# Editing an antibody Fv against a plant MADS-box protein

The target was a MADS-box domain-containing protein from Euphyllophyta, possibly a single domain of it. The site was a set of strands carrying hydrophobic side chains, bordered by lysines and arginines.

Target sequence: MRGHSGTYASGTMVRRKIKIKRIENATTRQVTFSKRRGGLIKKAHDLSVLCDADVAVIIFSSKGKLFHFANPRI

Starting Fv: VH: QVQLVQSGAEVKKPGSSVKVSCKASGGTFSISSDGWVRQAPGQGLEWVGSVIPILGKTNYARKFQGRVTITADKSSNIAYMELTSLRFEDTAVYYCARAVELYSGGVFEISADGLEVWGQGTTVTVSS VL: QSALTQPPSASGSPGQSVTISCTGTYNDDGEYSDFSWYQQHAGKVPKLMIFEDSKRPSGVPDRFSGSKSGNTASLTVSGLQAEDEADYYCSSLVPGVRVLVFGGGTKLTVL

Here is the predicted structure of the unmutated complex.
Amino acid sequence: MRGHSGTYASGTMVRRKIKIKRIENATTRQVTFSKRRGGLIKKAHDLSVLCDADVAVIIFSSKGKLFHFANPRI
Amino acid sequence: QVQLVQSGAEVKKPGSSVKVSCKASGGTFSISSDGWVRQAPGQGLEWVGSVIPILGKTNYARKFQGRVTITADKSSNIAYMELTSLRFEDTAVYYCARAVELYSGGVFEISADGLEVWGQGTTVTVSS
Amino acid sequence: QSALTQPPSASGSPGQSVTISCTGTYNDDGEYSDFSWYQQHAGKVPKLMIFEDSKRPSGVPDRFSGSKSGNTASLTVSGLQAEDEADYYCSSLVPGVRVLVFGGGTKLTVL
């Protein structure tokens, strides 16, 4: 049977307490936004294909740039 | 290759309303953010507002809040700007414009700042 | 609440370079909105020359360049030509509100 998804175990979670809070360094924040945006859109695309779902994603950056994904059916 | 074609010039009395149309042709985008800019005679460019049709979200410059309504009809590709309670100082050329759009990997990216495609402008004259 | 300040005029001779400034203050965390620049000849529709601080739309010659340092954006026109005589406007998004603002414009004269 398949175990856990992904490779999240490689750090052995022991020393981390993860809080969701605003990233203060502007450059780090922009890089994180780009990475997380990409991951979110990939998951949305995968959901639409794997589950035959209609999915749309709309994201505004802190600078107001708009990113839009929708599967072709929509 | 999108083209924006606006309705014709209008002469209005103070206190009346005007509704300017902006039709997009040659484009096939599923979402479009239509912005409106005006320019009084001999003056600079002034932002009026915009709408994001898929969200129904409008963003109006403060000086127009309460007097402007910007709408878009996705099925016809026509956007409208209606300005009410017209004053002499509303005499201007009114432009519709669209932001720079990029499409890559299934994702539309729409610039926050750059207005790439402009309509020809609609002259609205308010006089008694 | 924020205004974009441009010099009302600028000038240069053919072949020279001219820089037009655009200054605003938008937020306290050091994050500034991107700037755009528009060229407008008398009686014509504005034309986008620069967006996202330094990007040129297709068809805009590379002698037009944009930059930003702190809260000041700059448009540089190199190799100045007679047809560059026009009004130039900067614009940017007001932080926290999705509303654009334009600078007052700069009339560029080619001597």

All structures and binding outcomes here were predicted by computation, and none was measured. Binder residues are marked HC (heavy chain) or LC (light chain) and numbered sequentially along each chain; unmarked residues are the target's.

At the start, CDR-H3 paired with a target strand through backbone hydrogen bonds, HC F108 to H68 and HC I110 to L66. CDR-H2 covered I58 and F60, while acidic binder residues met R22, R29, K63 and K65. Each variant was compared with its parent, the best design up to that point.

## Variant 1

Predicted binding by HC F108->Y/HC I110->V/LC R98->F trailed that of the parent. Both strand-pairing bonds survived. The LC phenylalanine lay against F60 and S62 but lacked arginine's hydrogen bond to the G64 backbone, and HC A112 also left G64. A weaker hold on that turn may have mattered, though no edit was isolated.

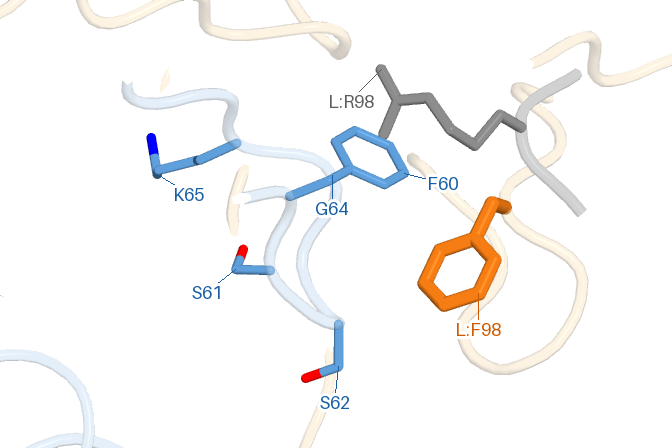
LC R98->F near F60, S62 and G64, with the old side chain gray, the new one orange and target residues blue. Each close-up shows one of several predicted models, with close polar atoms joined by dashes; the text follows the consensus of the predictions, so the two can differ.

## Variant 2

Swapped into the parent, LC Y32->W impaired modelled binding. The tyrosine had only grazed K63, and tryptophan found no lasting contact. Salt bridges from LC E31 to R29 and LC D34 to K63 disappeared, suggesting that the larger ring disturbed CDR-L1.

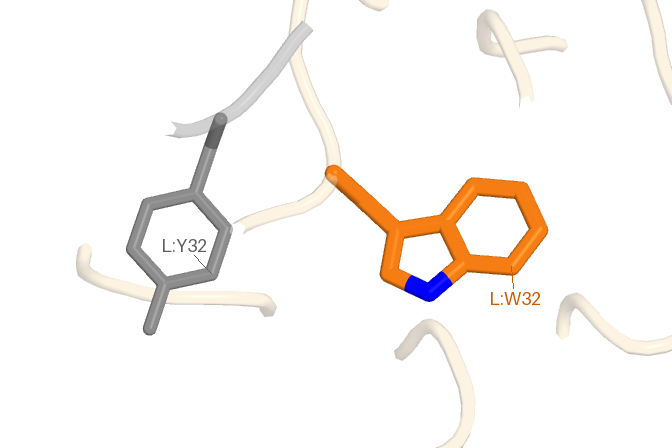
LC Y32->W, with the old binder laid onto the new pose and no target residue close enough to draw.

## Variant 3

HC I31->W/HC I110->V/LC L93->R made the Fv a looser binder in the prediction. Tryptophan added A70 to its H68 contact, and valine still held L66. The arginine lost leucine's light touch on K63 and G64, and the LC E31 bridge to R29 broke. Positive charge may have been unwelcome beside this basic patch.

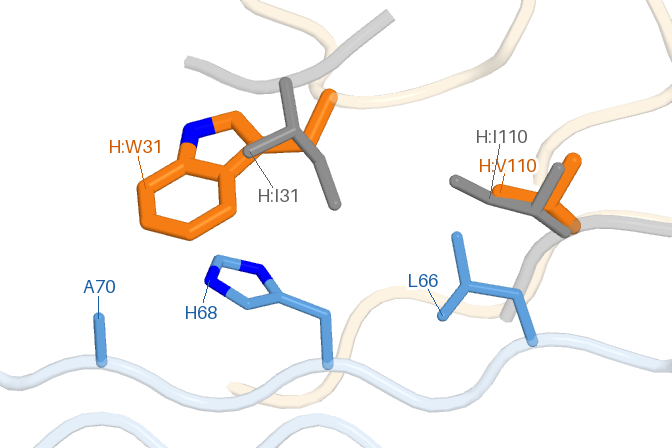
HC I31->W and HC I110->V with L66, H68 and A70.

## Variant 4

Computed binding by HC I31->V resembled that of the parent, which was retained. Valine rested on H68 as isoleucine had, so the extra carbon seemed dispensable.

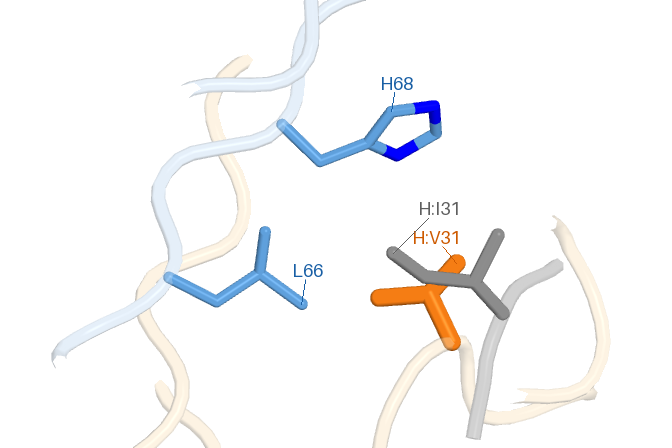
HC I31->V beside L66 and H68.

## Variant 5

Introducing HC F108->Y/LC Y32->D/LC R98->L weakened predicted binding. Tyrosine hydrogen-bonded to R73, aspartate only brushed K63, and leucine lay against F60, S62 and K63 without arginine's bond to G64. HC A112 gained a backbone bond to G64, and K65 exchanged its salt bridge to HC E109 for one to HC D113. These mixed changes did not identify a cause.

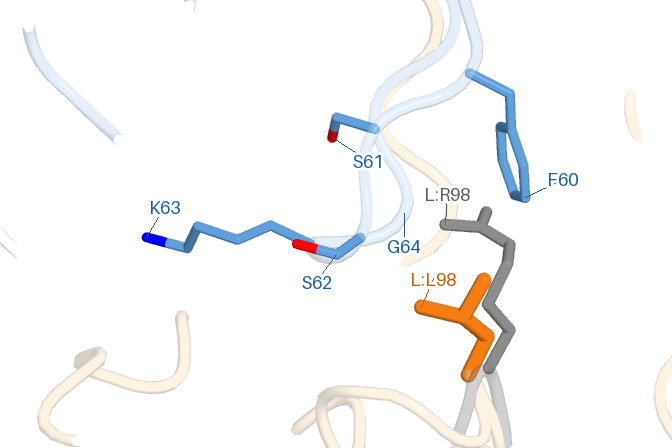
LC R98->L near F60, S62, K63 and G64, with the old binder laid onto the new pose.

## Variant 6

HC L55->Y/LC E52->V/LC R98->S was predicted to give a far looser binder. The Fv could not be placed reliably, so its new contacts were unknown. In the parent, the leucine had covered I58 and F60, the glutamate had paired with K65, and the arginine had held F60 and G64. Disturbing all three was probably too much.

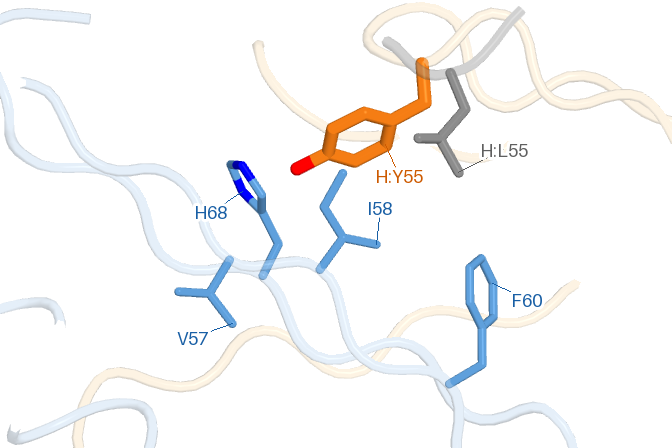
HC L55->Y laid onto the parent's pose, near I58, F60 and H68.

## Variant 7

Modelled binding by HC Y103->I fell far behind that of the parent, with no dependable pose. The tyrosine had made no stable target contact, so contacts did not explain the loss. It may have supported the shape of CDR-H3.

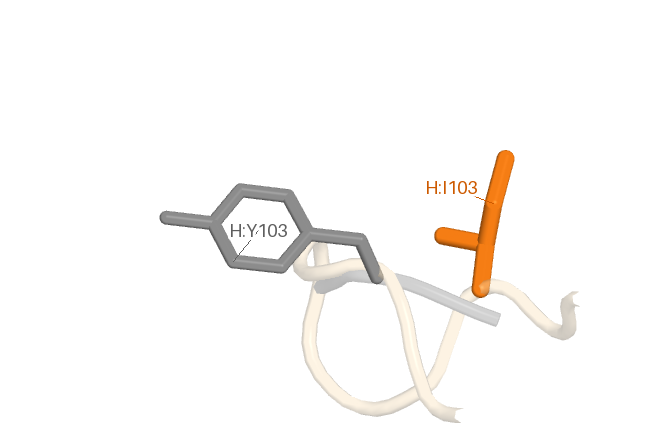
HC Y103->I laid onto the parent's pose, with no target residue near enough to draw.

## Variant 8

Placed in the parent, HC G106->Y/LC D29->Q/LC L93->S left predicted binding about the same and was not kept. Where glycine had skimmed H68 and F69, tyrosine settled against I41, H45 and F69. Glutamine gave up the salt bridge to R22, and serine scarcely reached K63. Gain and loss may have cancelled.

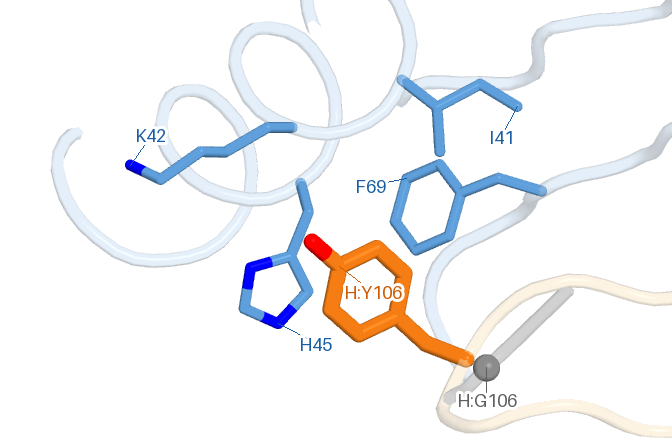
HC G106->Y with I41, K42, H45 and F69.

## Variant 9

HC E109->L made the Fv a much looser binder by prediction, with no convincing placement. Sitting between the two strand-pairing residues, the glutamate had lain along K65 and F67 and formed a salt bridge with K65. Leucine could offer packing but no charge, so the carboxylate probably helped position CDR-H3.

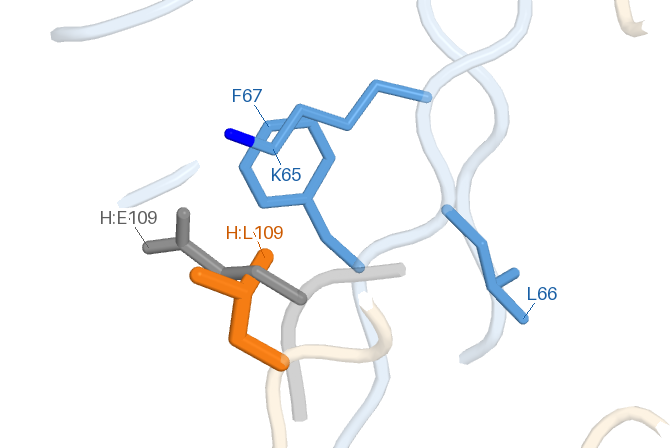
HC E109->L beside K65, L66 and F67.

## Variant 10

Predicted binding by HC I110->L/LC D34->M/LC E52->V trailed the parent's by a wide margin, and the pose was uncertain. The edits removed acidic partners of K63 and K65 and changed the branching of the side chain on L66. Any of these could have contributed.

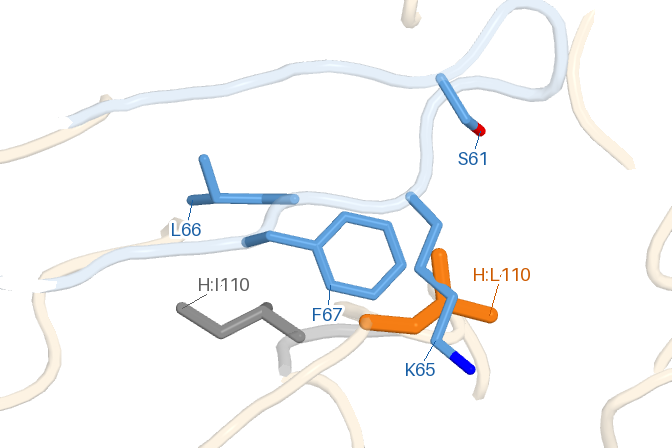
HC I110->L laid onto the parent's pose, near S61, K65, L66 and F67.

## Variant 11

Swapped in together, HC L102->Y/HC A112->L/LC D34->Y boosted modelled binding, and this variant became the parent. Alanine had touched only G64; leucine reached F60 and L66 as well and made a backbone hydrogen bond with G64. LC Y34 traded the K63 salt bridge for packing against K63 and K65, whose long aliphatic stems suit an aromatic ring.

HC Y102, like the leucine before it, had no steady contact, but HC Y103 now met R73, HC V107 met F67 and HC I54 met I74. Better hydrophobic burial was a plausible explanation for the combined gain.

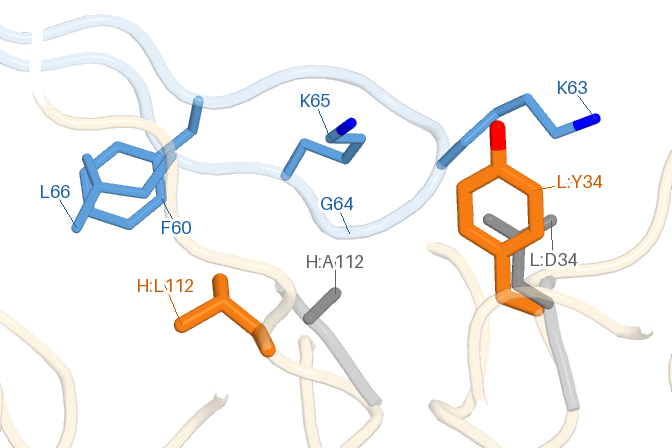
HC A112->L and LC D34->Y with F60, K63, G64, K65 and L66.

## Variant 12

HC S104->R was predicted to make the Fv neither tighter nor looser, and it was not carried forward. Neither side chain engaged the target steadily, which probably explained why the charge was tolerated.

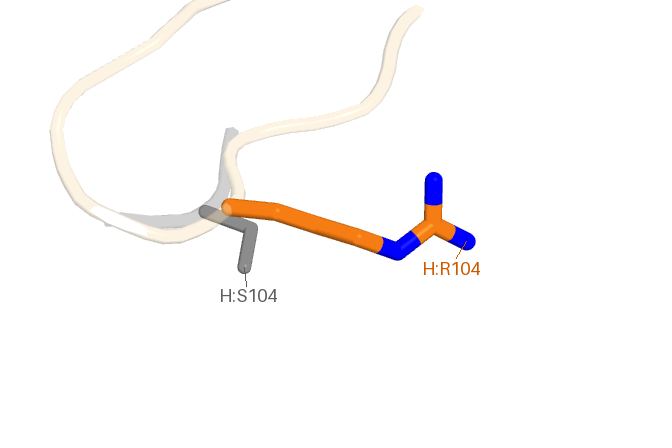
HC S104->R, with no target residue within drawing range.

## Variant 13

Computed binding by HC I54->V/HC I110->L/LC Y34->R dropped far below the parent's, leaving no trustworthy pose. The isoleucines had covered I58, I74 and L66, and the tyrosine had lain on K63 and K65, which could repel an arginine. HC I110->L had now accompanied two large losses, though never alone.

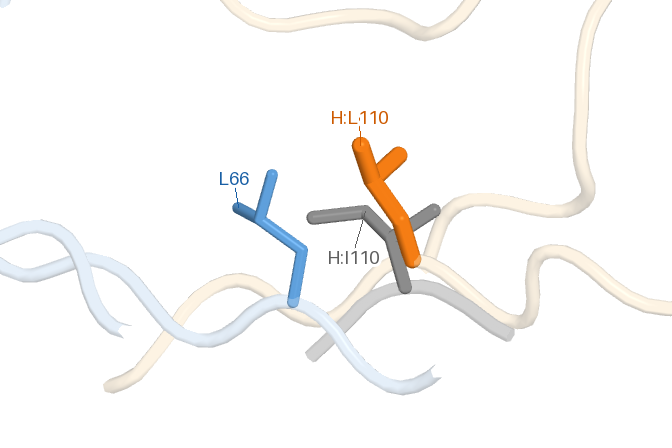
HC I110->L beside L66.

## Variant 14

Introducing HC T28->S/HC Y103->I/LC E31->K impaired predicted binding. Serine just brushed I74, isoleucine kept little of tyrosine's contact with R73, and lysine lost the salt bridge to R29. The charge reversal was a reasonable suspect, but so was HC Y103->I, given variant 7.

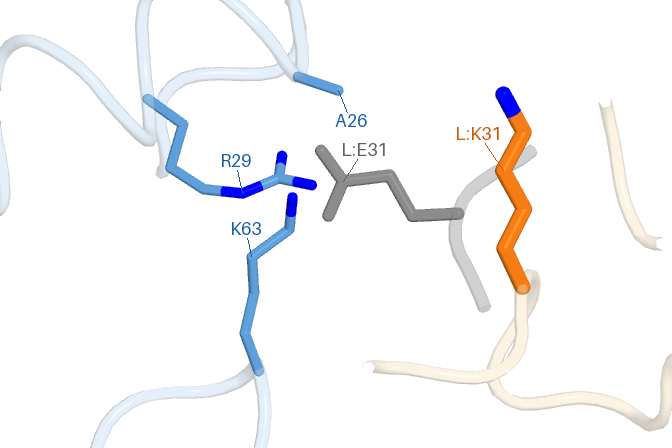
LC E31->K with A26, R29 and K63.

## Variant 15

HC L112->V made the Fv a looser binder in the model. Valine kept F60, G64 and the backbone bond but no longer reached L66. This single edit suggested that leucine's length mattered, supporting a role for it in variant 11.

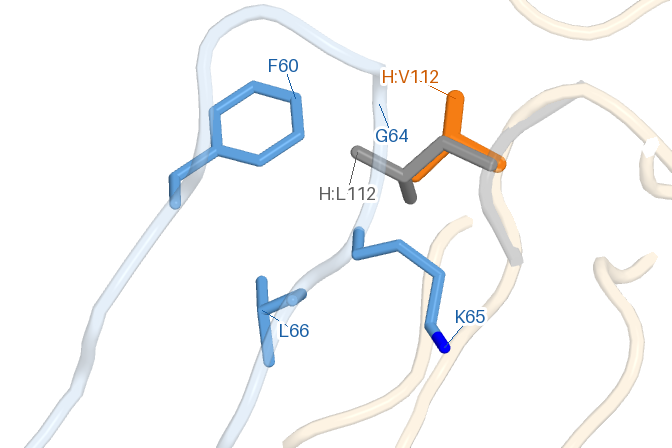
HC L112->V with F60, G64, K65 and L66.

## Variant 16

Predicted binding by HC F108->T surpassed that of the parent, and the edit was carried forward. The backbone bond to H68 was unchanged, and LC K68 moved back near the like-charged K63, so contacts did not explain the gain. Threonine's β-branching favors extended backbones and may have steadied the strand pairing.

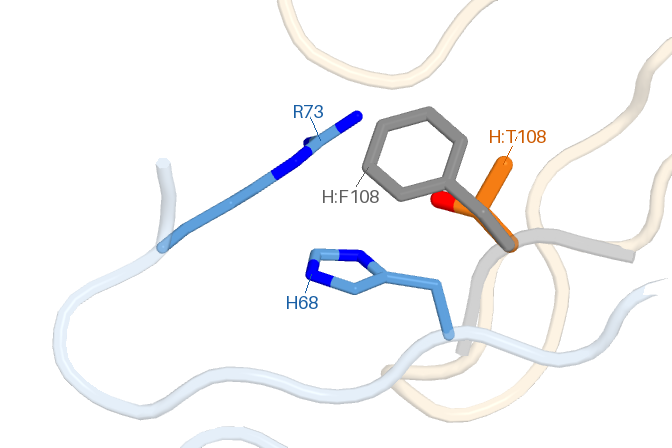
HC F108->T near H68 and R73.

## Variant 17

Swapped into the parent, LC V99->T did not appreciably alter modelled binding and was not kept. Neither of these similarly shaped CDR-L3 residues made a lasting target contact.

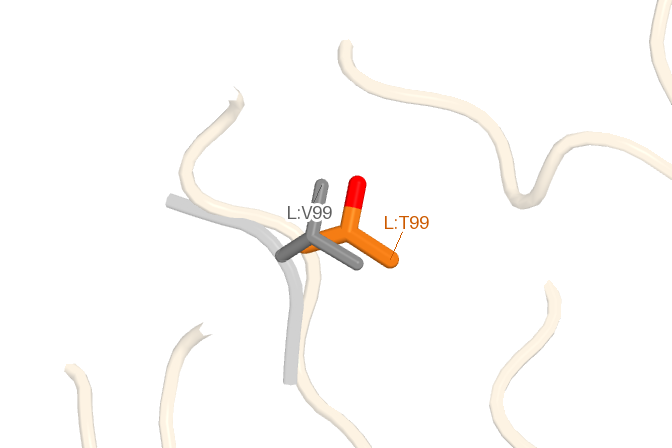
LC V99->T, with no target residue close enough to show.

## Variant 18

HC I54->L/HC T58->V/LC L100->I was predicted to give a tighter binder, and all three edits were kept. HC I54 had by now only grazed I58, H68 and I74, and leucine grazed the last two. The other edited positions had no steady contact before or after. New packing appeared elsewhere, with HC S30 on I74, HC I31 on L66 and HC K57 on F60, suggesting an indirect resettling of the HC loops.

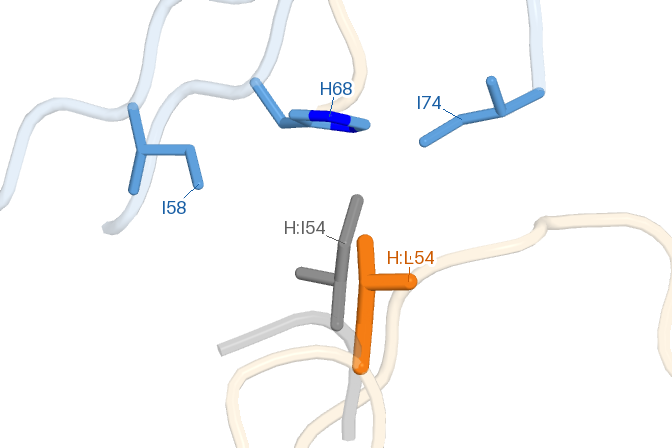
HC I54->L near I58, H68 and I74.

## The final design

Variant 18 was the best overall, with predicted binding far better than at the start and a confidently modelled interface. It carried HC I54->L/HC T58->V/HC L102->Y/HC F108->T/HC A112->L/LC D34->Y/LC L100->I.

Final Fv: VH: QVQLVQSGAEVKKPGSSVKVSCKASGGTFSISSDGWVRQAPGQGLEWVGSVIPLLGKVNYARKFQGRVTITADKSSNIAYMELTSLRFEDTAVYYCARAVEYYSGGVTEISLDGLEVWGQGTTVTVSS VL: QSALTQPPSASGSPGQSVTISCTGTYNDDGEYSYFSWYQQHAGKVPKLMIFEDSKRPSGVPDRFSGSKSGNTASLTVSGLQAEDEADYYCSSLVPGVRVIVFGGGTKLTVL

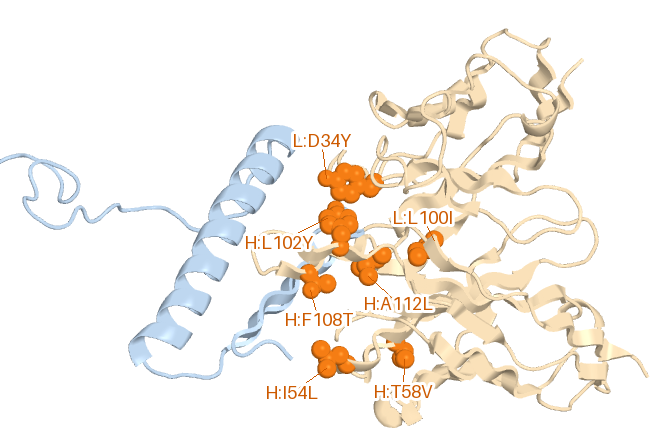
The final complex, with the target pale blue, the binder pale orange and side chains that differ from the start as orange spheres.

## What this target wants

The predictions favored a CDR-H3 paired by its backbone with H68, L66 and G64. Along it they preferred threonine at HC 108, glutamate at HC 109 for K65, isoleucine at HC 110, and a leucine at HC 112 long enough to span F60 and L66. HC Y103 supplied an aromatic ring against R73, while aliphatic HC I52 and HC L55 covered the patch around F60.

On the basic rim, the favored design kept acids at LC 29, LC 31 and LC 52, laid LC Y34 against K63 and K65, and retained LC R98 on F60.

Single edits argued against leucine at HC 109, isoleucine at HC 103, a shorter side chain at HC 112 and tryptophan at LC 32. Combined edits argued, less directly, against replacing HC I110, LC E52 or LC R98, and against adding positive charge at LC 31, LC 34 or LC 93, close to the target's lysines and arginines.